An arginine on one of the target's helices stands at the heart of this site, with the nanobody's CDR3 loop gathered around it. The target is an RNA polymerase sigma-70 factor of the ECF subfamily, from Chitinophagaceae. Every structure and outcome here is a computed prediction, and none is a laboratory measurement.

Target: MSLPTSYHEKELLLLISQGDEQAFEQLFNQYVPLLQPYLLNMLKSEQAVEDAIQNTFIRIWLQRDKLTDVEFPRTWITRIAVNECLNMLRRKQTEKKALDKWQEIAPSQSGIETDTQFHQTRELVQQAIDKLSPQRRKIYEMSRLQGRPVSEIAEELGLSVQTVKNTLGISLELIREHLKNNGILIPAVVFWTFLGIF

Starting nanobody: QVQLQESGGGSVQAGGSLRLSCVASGSISSFLFVDWYRQAPGKQRELVAGIFLFGIIEYGDFVKGRFTISRDNAKNTVYLQMDSLKPEDTAVYYCAAARGDGISSGYNYWGHGTQVTVSS

Predicted structure:
């Protein structure tokens, strides 16, 4: 059909609840193609969609111990993703008519905005970004915030594509190390998929 | 409050067709998606088809092109056209609708179900 073949989700959720990163990667890869076009219709920006998907799966991973209680994973994951999109639209305040339309679908804010562990994780990521060397931070921001392909970054900065890829890889490992040092491990698939390193 | 009502079930010979309808008492365009589930006796409920806001469609693996989901917003109705029916398609078919609010895994509304029976 038009979407990837589904995996047996109950088995994946049990493994993920036990900390299985490979099972989490399978869930991530299964849902990204389903969510991406839907979220693109909401956000109109591929970079914003990548951020929303990233935040969605960070939240899922942080709550992984509750996954065996999820009766309908499709509704649960989609709601988390939609609420991330609504949060992003509210922060911009530049698309008020679009926000009003989308608030009809989800009229109340709930759950996601109150997740203390998620907010702590996002703060730690920002701290790690702020500690990057000036060149590492510039390349990271061009890739993640501006959504520029690795080849364009390399051309503008006069670097090889491999140097840009290596710099992004180093920056991601520094971010993951900072999280680890503060007791938070996030599977690499959430950070690597959208940076064009592979 | 929104209510969902299924219709169009019944008995059919293998290879036959049925068209199920799910009529909503409120606007169907306000849902993230409207899905069809089925449950055979002694089995778990499984996704048959879903239609997302903006018309993005998903089918269960067992469908293999035999079923088609569609919607008519003016009639607040979602349809499931079922062709090439097999005896293993025998089940109660439910429609369910999800709004975007909350982070629970549940659907906000469920219909009461309509029986489909496929004879060999």
């Amino acid at each position: 059909m038009s979407l990837p073949t589904s995996y047996h989700e109950k088995e994946l959720l049990l493994l993920i609840s036990q900390g299985d990163e490979q099972a989490f990667e399978q869930l991530f890869n299964q849902y990204v193609p389903l969510l991406q076009p839907y979220l693109l219709n909401m956000l109109k920006s591929e970079q914003a969609v990548e951020d929303a998907i990233q935040n969605t799966f960070i939240r899922i991973w942080l709550q992984r111990d509750k996954l065996t209680d999820v009766e309908f994973p499709r509704t649960w994951i989609t709601r988390i993703a939609v609420n991330e999109c609504l949060n992003m639209l509210r922060r911009k305040q530049t698309e008020k008519k679009a926000l009003d339309k989308w608030q009809e679908i989800a009229p109340s804010q709930s759950g996601i905005e109150t997740d203390t562990q998620f907010h702590q994780t996002r703060e730690l990521v920002q701290q790690a970004i702020d500690k990057l060397s000036p060149q590492r931070r510039k390349i990271y921001e061009m890739s993640r915030l501006q959504g520029r392909p690795v080849s364009e970054i390399a051309e503008e900065l006069g670097l090889s594509v491999q140097t840009v890829k290596n710099t992004l890889g180093i920056s991601l490992e520094l971010i993951r190390e900072h999280l680890k040092n503060n007791g938070i491990l996030i599977p690499a698939v959430v950070f690597w998929t959208f940076l064009g390193i592979f | 409050q929104v209510q969902l009502q299924e219709s169009g079930g019944g008995s059919v010979q293998a290879g036959g067709s049925l068209r199920l309808s799910c009529v909503a008492s409120g606007s169907i365009s306000s849902f993230l998606f409207v899905d069809w589930y089925r449950q055979a006796p002694g089995k778990q409920r499984e996704l048959v088809a879903g239609i997302f806001l903006f018309g993005i469609i998903e089918y269960g693996d067992f469908v293999k092109g035999r079923f088609t989901i569609s919607r008519d917003n003016a009639k607040n109705t979602v349809y499931l056209q079922m062709d090439s029916l097999k005896p293993e398609d025998t089940a109660v078919y439910y429609c369910a609708a999800a709004r975007g609010d909350g982070i629970s895994s549940g659907y906000n509304y469920w219909g009461h179900g309509t029986q489909v029976t496929v004879s060999s």

Numbering runs sequentially along each chain and follows no antibody scheme. The arginine is the target's Arg79. Every swap is made in the binder, and each mutant is compared with the baseline, the best design so far.

Might the S104D mutant be expected to bind more poorly? Ser104, in CDR3, makes a backbone hydrogen bond to the target's Arg79.

Result: No, binding should be similar, and the baseline stays. Aspartate keeps the bond, probably because a backbone contact asks little of the side chain. No salt bridge to the arginine appears.

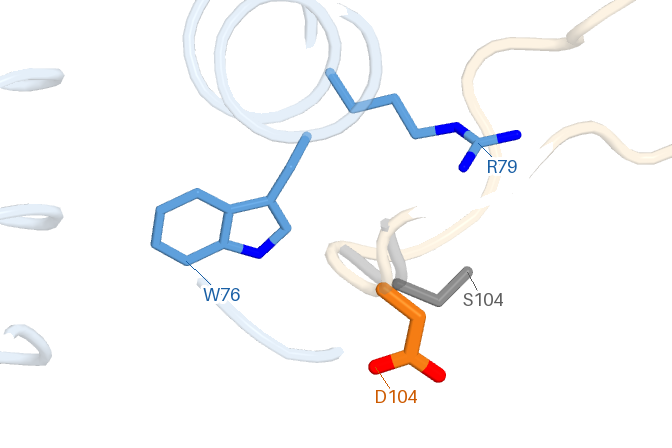
S104D near the target's Trp76 and Arg79, with the old side chain gray, the new one orange and target residues blue. Only one of the repeated predictions is pictured each time, with dashes for its possible hydrogen bonds; the discussion ignores those that don't recur across predictions.

If F33A were made, would predicted binding suffer? Phe33, in CDR1, rests against the target's Thr75 and Thr78.

Result: Yes, it would suffer, and the swap is dropped. The mutant cannot be placed reliably on the target. Alanine is probably too short to cover this helix surface.

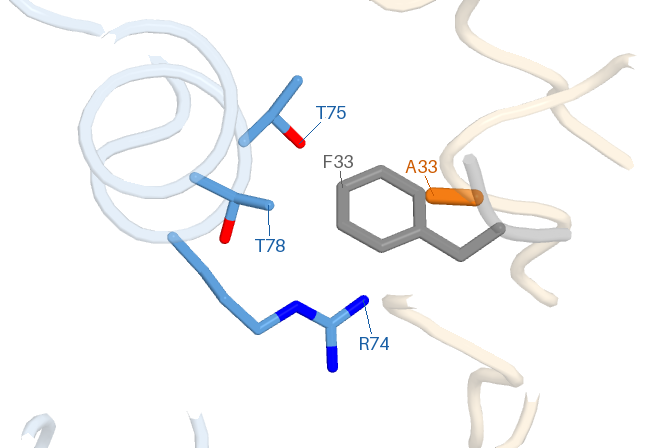
F33A near the target's Arg74, Thr75 and Thr78.

After S105H, does predicted binding go down? Ser105, in CDR3, lies against the target's Val70 and Trp76 and makes a backbone hydrogen bond to its Thr75.

Result: Yes, it goes down, so serine stays. Histidine touches and hydrogen-bonds to the target's Trp76, but the Val70 and Thr75 contacts go, as does the bond from binder Ile103 to Trp76. The ring may be too bulky for the loop to sit as before.

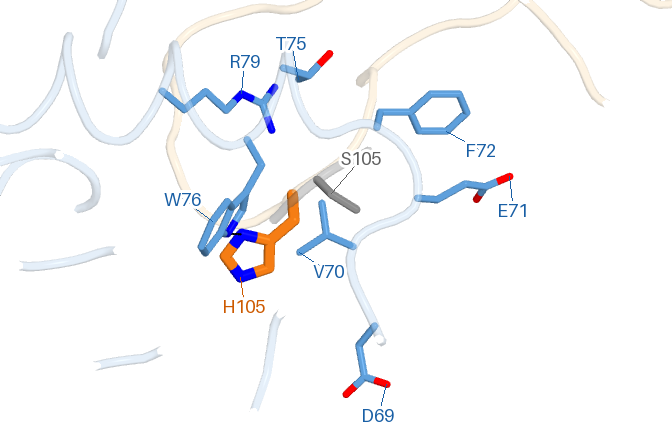
S105H among the target's Val70, Thr75 and Trp76.

If L32M+F52I were the only difference from the baseline, would predicted binding remain the same? Leu32, in CDR1, nestles among the target's Tyr38, Thr78, Val82 and Ile105. Phe52, in CDR2, leans on the target's Arg74.

Result: No, it would decrease, and neither swap is kept. No dependable arrangement of the complex emerges. Both new residues are still hydrophobic, so shape may matter, though either could be responsible.

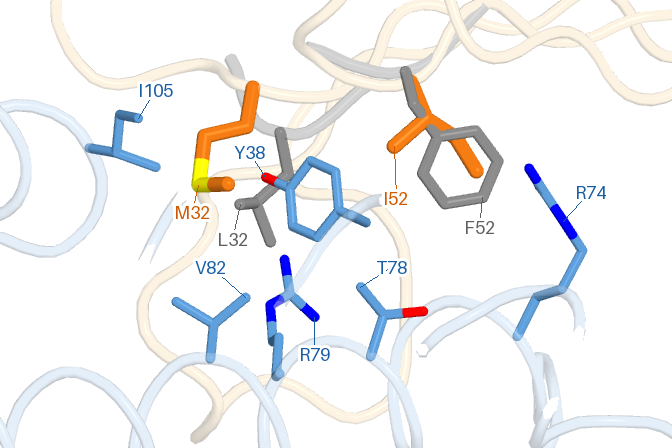
L32M+F52I, overlaid on the baseline's pose, near the target's Tyr38, Arg74, Thr78 and Val82.

Is the R99Q+S105I mutant predicted to hold the target more tightly? In CDR3, Arg99 bonds through its backbone to the target's Arg79 and touches its Pro107. Ser105 sits by the target's Val70, Thr75 and Trp76.

Result: Seemingly not; its modelled grip loosens, and the baseline stands. Its placement is uncertain. Isoleucine may crowd position 105, as histidine seems to, but the loss of Arg99 could also contribute.

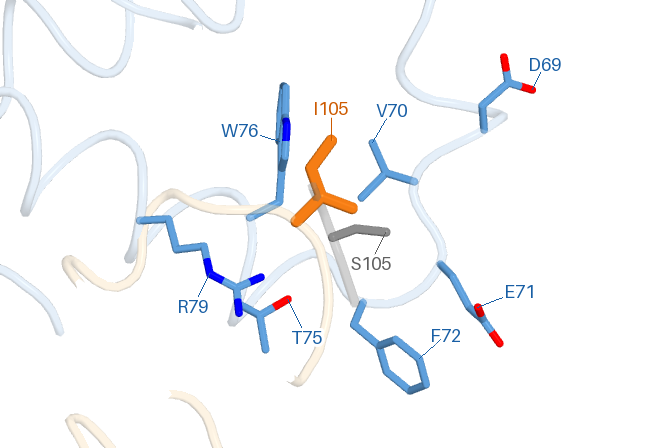
S105I, overlaid on the baseline's pose, near the target's Val70, Thr75 and Trp76.

Might the F52L+G100L mutant be expected to bind more poorly? Phe52 contacts the target's Arg74, while Gly100, in CDR3, shares a backbone-to-backbone hydrogen bond with the target's Ile105.

Result: No, it should bind better, and it becomes the baseline. Leu52 meets the target's Tyr38. Leu100 makes a backbone bond to the target's Arg79 and fits against that residue, Val82, Asn83, Ile105 and Ala106. Filling a largely nonpolar space that glycine leaves open is a plausible gain, although the two swaps are not tested apart.

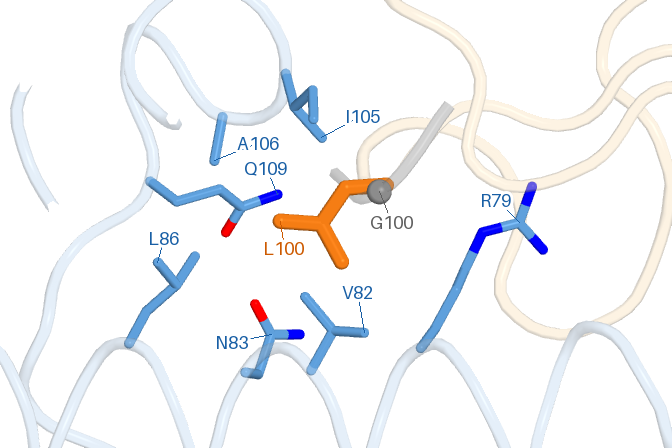
G100L among the target's Arg79, Val82, Asn83, Ile105 and Ala106.

If F33Y+S104F were made, would predicted binding suffer? Phe33 now lies against the target's Arg74, Thr75 and Thr78, and Ser104 only grazes its Trp76 and Arg79.

Result: Yes, it would suffer badly, and both swaps are discarded. The mutant finds no convincing position on the target. An added hydroxyl at 33 or a large ring at 104 might be hard to accommodate.

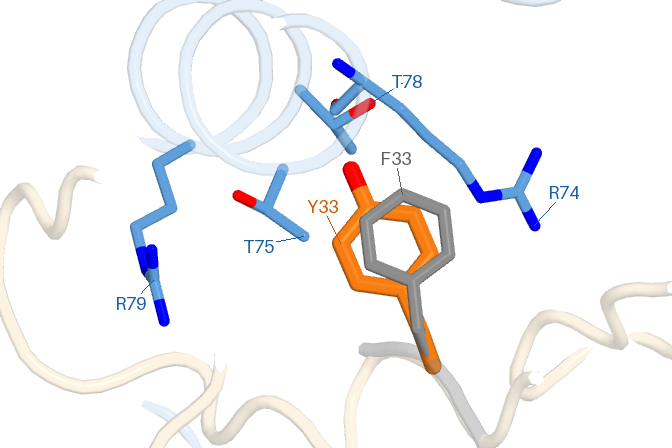
F33Y, overlaid on the baseline's pose, near the target's Arg74, Thr75 and Thr78.

After F33L+I56F, does predicted binding go down? Phe33 covers the target's Arg74, Thr75 and Thr78. Ile56, in CDR2, touches the target's Pro37 and Tyr38.

Result: No, it goes up, making this the new baseline. Leu33 touches the target's Thr75, while Phe56 keeps the isoleucine's partners and reaches the target's Asn41 too. Binder Ser29 gains a hydrogen bond to the target's Glu104. The broader ring may cover its helix better while leucine supplies enough bulk at 33, but the credit belongs to the pair.

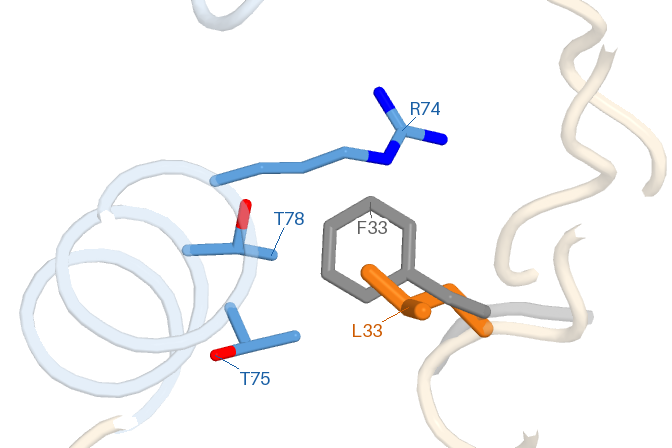
F33L near the target's Arg74, Thr75 and Thr78.

If I57P were the only difference from the baseline, would predicted binding remain the same? Ile57, in CDR2, has no consistent contact with the target.

Result: No, it would increase, and proline joins the baseline. It makes no lasting contact either, yet backbone hydrogen bonds appear from binder Arg45, Leu53 and Tyr59 to the target's Ser6, Tyr38 and Leu3, respectively, while some packing is lost elsewhere. Proline restricts the backbone and may hold CDR2 in a favorable shape.

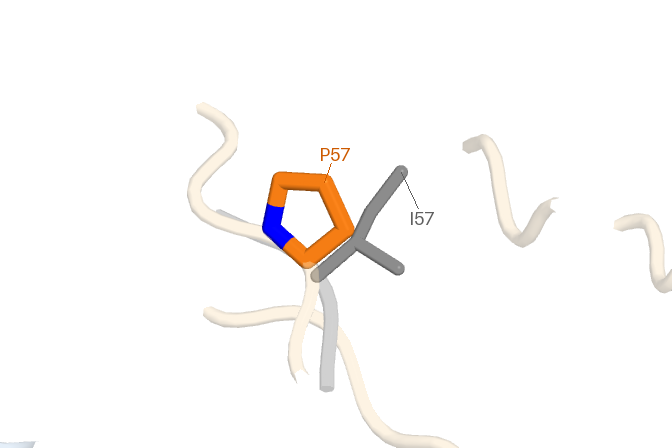
I57P, with no target residue close enough to draw.

Is the L33Y+R99H mutant predicted to hold the target more tightly? Leu33 now rests on the target's Thr78, and the backbone of Arg99 bonds to the target's Arg79.

Result: Seemingly not; its modelled grip loosens greatly, so the baseline stays. His99 keeps the bond and Tyr33 touches the target's Thr75, but binder Leu32 and Asp35 lose packing against the target's Thr78 and Arg74, respectively. Tyrosine may displace its neighbors, though it is never tested alone.

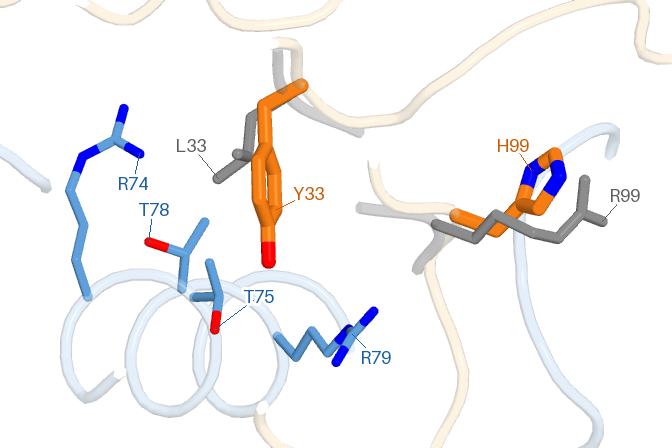
L33Y+R99H near the target's Arg74, Thr75, Thr78 and Arg79.

Might the G50I+G106M mutant be expected to bind more poorly? Gly50, in CDR2, just brushes the target's Leu3 and Arg74. Gly106, in CDR3, makes a backbone bond to the target's Arg79.

Result: Yes, much poorer binding is expected, and both glycines stay. No trustworthy complex is predicted. Either site may lack room for a side chain or need glycine's backbone freedom.

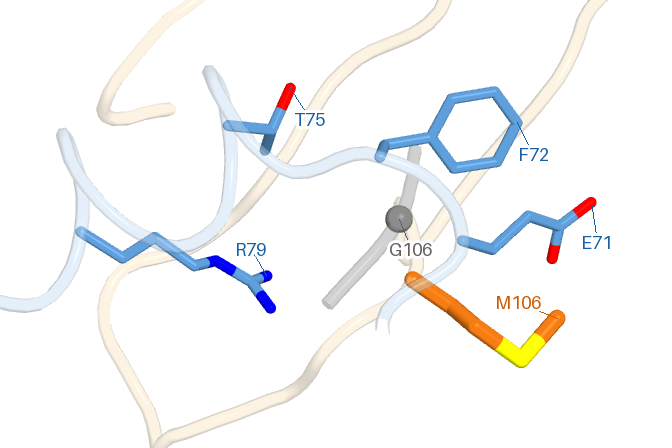
G106M, overlaid on the baseline's pose, near the target's Glu71, Phe72, Thr75 and Arg79.

If L33V+G50D were made, would predicted binding suffer? Leu33 contacts the target's Thr78, and Gly50 lies at the edge of its Leu3 and Arg74.

Result: Yes, it would suffer severely, and the pair is set aside. Val33 scarcely reaches the target's Thr75. Asp50 forms a salt bridge with the target's Arg74, but binder Asp35 loses its own. The new acid may merely displace an existing partner, and valine may be too short.

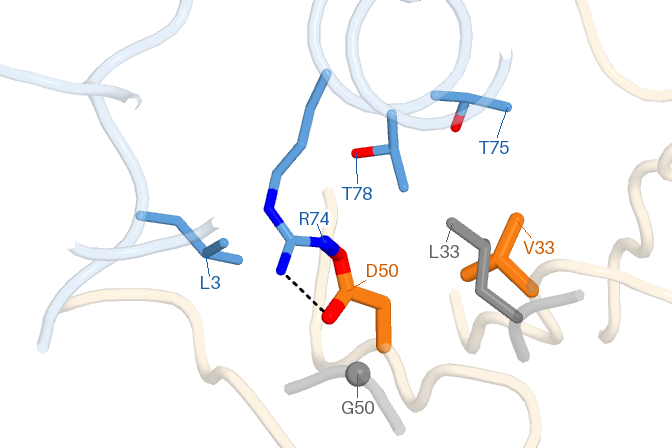
L33V+G50D near the target's Leu3, Arg74, Thr75 and Thr78.

After L100F+S104K, does predicted binding go down? Leu100 sits against the target's Val82, Asn83, Ile105 and Ala106, and the backbone of Ser104 bonds to its Arg79.

Result: No, it stays level, and the baseline is unchanged. Phe100 picks up the target's Arg79 and Leu86 but leaves its Ile105, and Lys104 keeps the backbone bond. Binder Asp101 gains a salt bridge to Arg79, while binder Leu32 loses the target's Val82. Gains and losses seem to cancel.

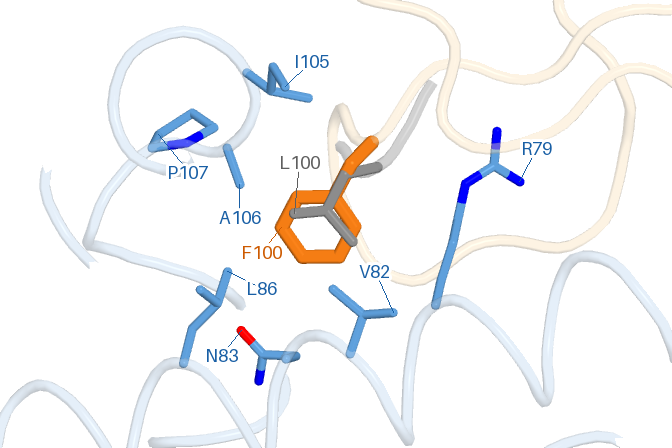
L100F among the target's Arg79, Val82, Asn83, Leu86 and Ala106.

If F54I+R99Y were the only difference from the baseline, would predicted binding remain the same? Phe54, in CDR2, lies on the target's Lys101 and Trp102, and Arg99 has its backbone bond to the target's Arg79.

Result: No, it would decrease, so neither is adopted. Ile54 touches the target's Asn41 and Trp102, and Tyr99 keeps the bond, but binder Leu53 loses its bond to the target's Tyr38. A ring at 54 may suit the tryptophan better, though the swap at 99 could matter too.

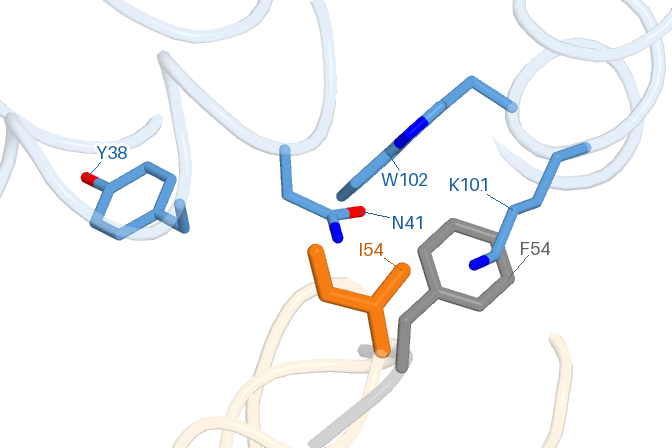
F54I near the target's Tyr38, Asn41, Lys101 and Trp102.

Is the G50S+Y59I mutant predicted to hold the target more tightly? Gly50 skims the target's Leu3 and Arg74, while Tyr59, in CDR2, pairs backbone to backbone with that same leucine.

Result: Seemingly not; its modelled grip loosens sharply, and the baseline holds. Ser50 hydrogen-bonds to the target's Arg74, but Ile59 loses the backbone pairing. Binder Leu33, Asp35 and Tyr37 also lose packing. Even a small side chain at 50 may crowd the site, although the change at 59 could be the cause.

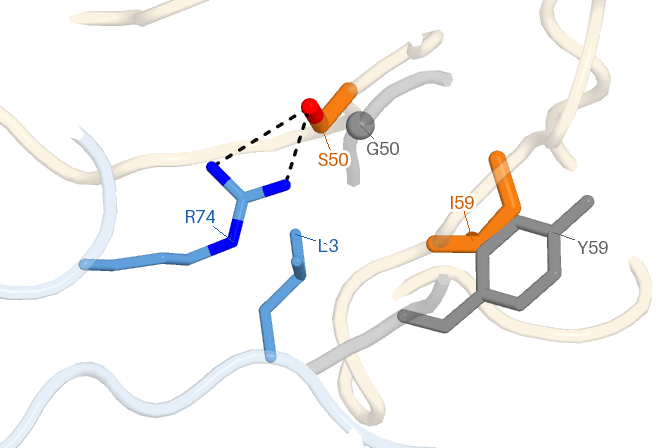
G50S+Y59I near the target's Leu3 and Arg74.

Might the S29D mutant be expected to bind more poorly? Ser29, in CDR1, hydrogen-bonds to the target's Glu104.

Result: No, binding should be similar, and serine is retained. Aspartate loses the bond and makes only glancing contact with the target's Glu104 and Ile105. This suggests that the bond contributes little.

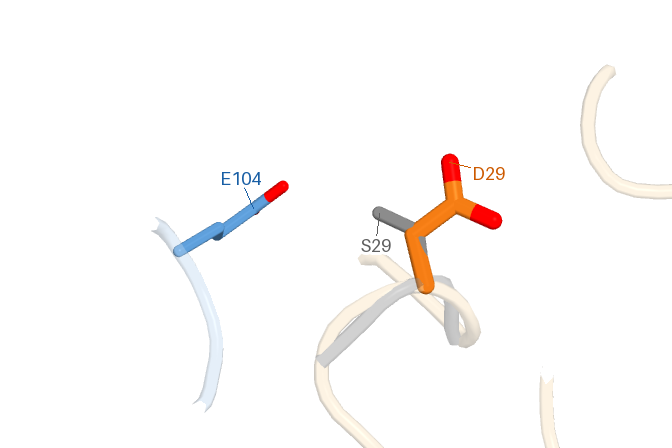
S29D beside the target's Glu104.

If Y59W were made, would predicted binding suffer? Tyr59 shares a backbone hydrogen bond with the target's Leu3.

Result: Yes, it would suffer, so tyrosine stays. Trp59 has no stable target contact, the binder shifts, and its Arg45 and Leu53 lose their bonds to the target's Ser6 and Tyr38. The tyrosine side chain may help position the backbone, which would also fit the bond's loss with isoleucine.

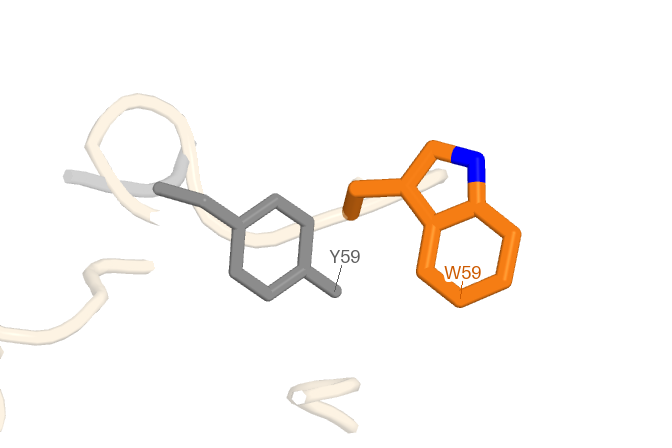
Y59W, with the old binder overlaid on the new pose and no target residue close enough to draw.

The best design carries F33L+F52L+I56F+I57P+G100L. It is predicted to bind far better than the starting nanobody, with moderate confidence in the modelled interface.

Final nanobody: QVQLQESGGGSVQAGGSLRLSCVASGSISSFLLVDWYRQAPGKQRELVAGILLFGFPEYGDFVKGRFTISRDNAKNTVYLQMDSLKPEDTAVYYCAAARLDGISSGYNYWGHGTQVTVSS

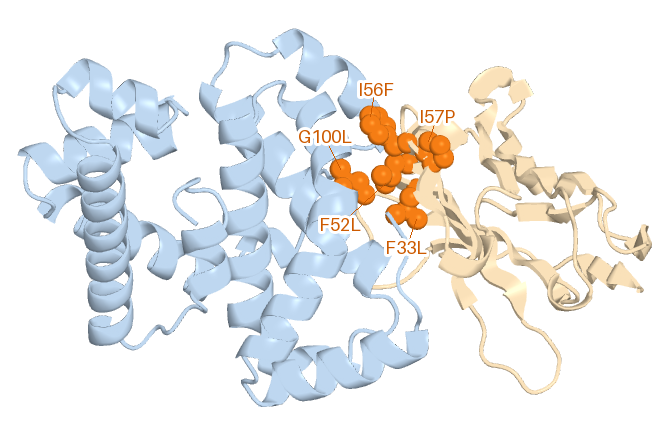
The final complex, with the target pale blue, the binder pale orange and the changed side chains as orange spheres.

The predictions favor a CDR3 that surrounds the target's Arg79 with hydrogen bonds, from the backbone of binder positions 99, 104 and 106 and from Asn108. They favor a small serine at 105 and a sizeable hydrophobic residue at 100, against the target's Val82 and Ala106. Position 104 accepts aspartate or, alongside Phe100, lysine.

Around the target's Arg74, the preferred arrangement has binder Asp35 and Glu58 supplying salt bridges and Gly50 leaving room. Nonpolar side chains carry much of the rest: binder Leu32 and Leu33 on the target's Thr78, Leu52 and Phe56 on its Tyr38, Leu53 and Phe54 on its Trp102, and Tyr37, Tyr107 and Trp110 on its Phe72. Binder Pro57 and Tyr59 appear to support the pairing with the target's N-terminus.

The predictions argue against alanine at binder position 33, histidine at 105 and tryptophan at 59. Tyrosine or valine at 33, any side chain at 50 or 106, and replacing Arg99 also look unpromising, though that evidence comes only from paired swaps. A new salt bridge or hydrogen bond is no sure gain when it comes at the cost of contacts already in place.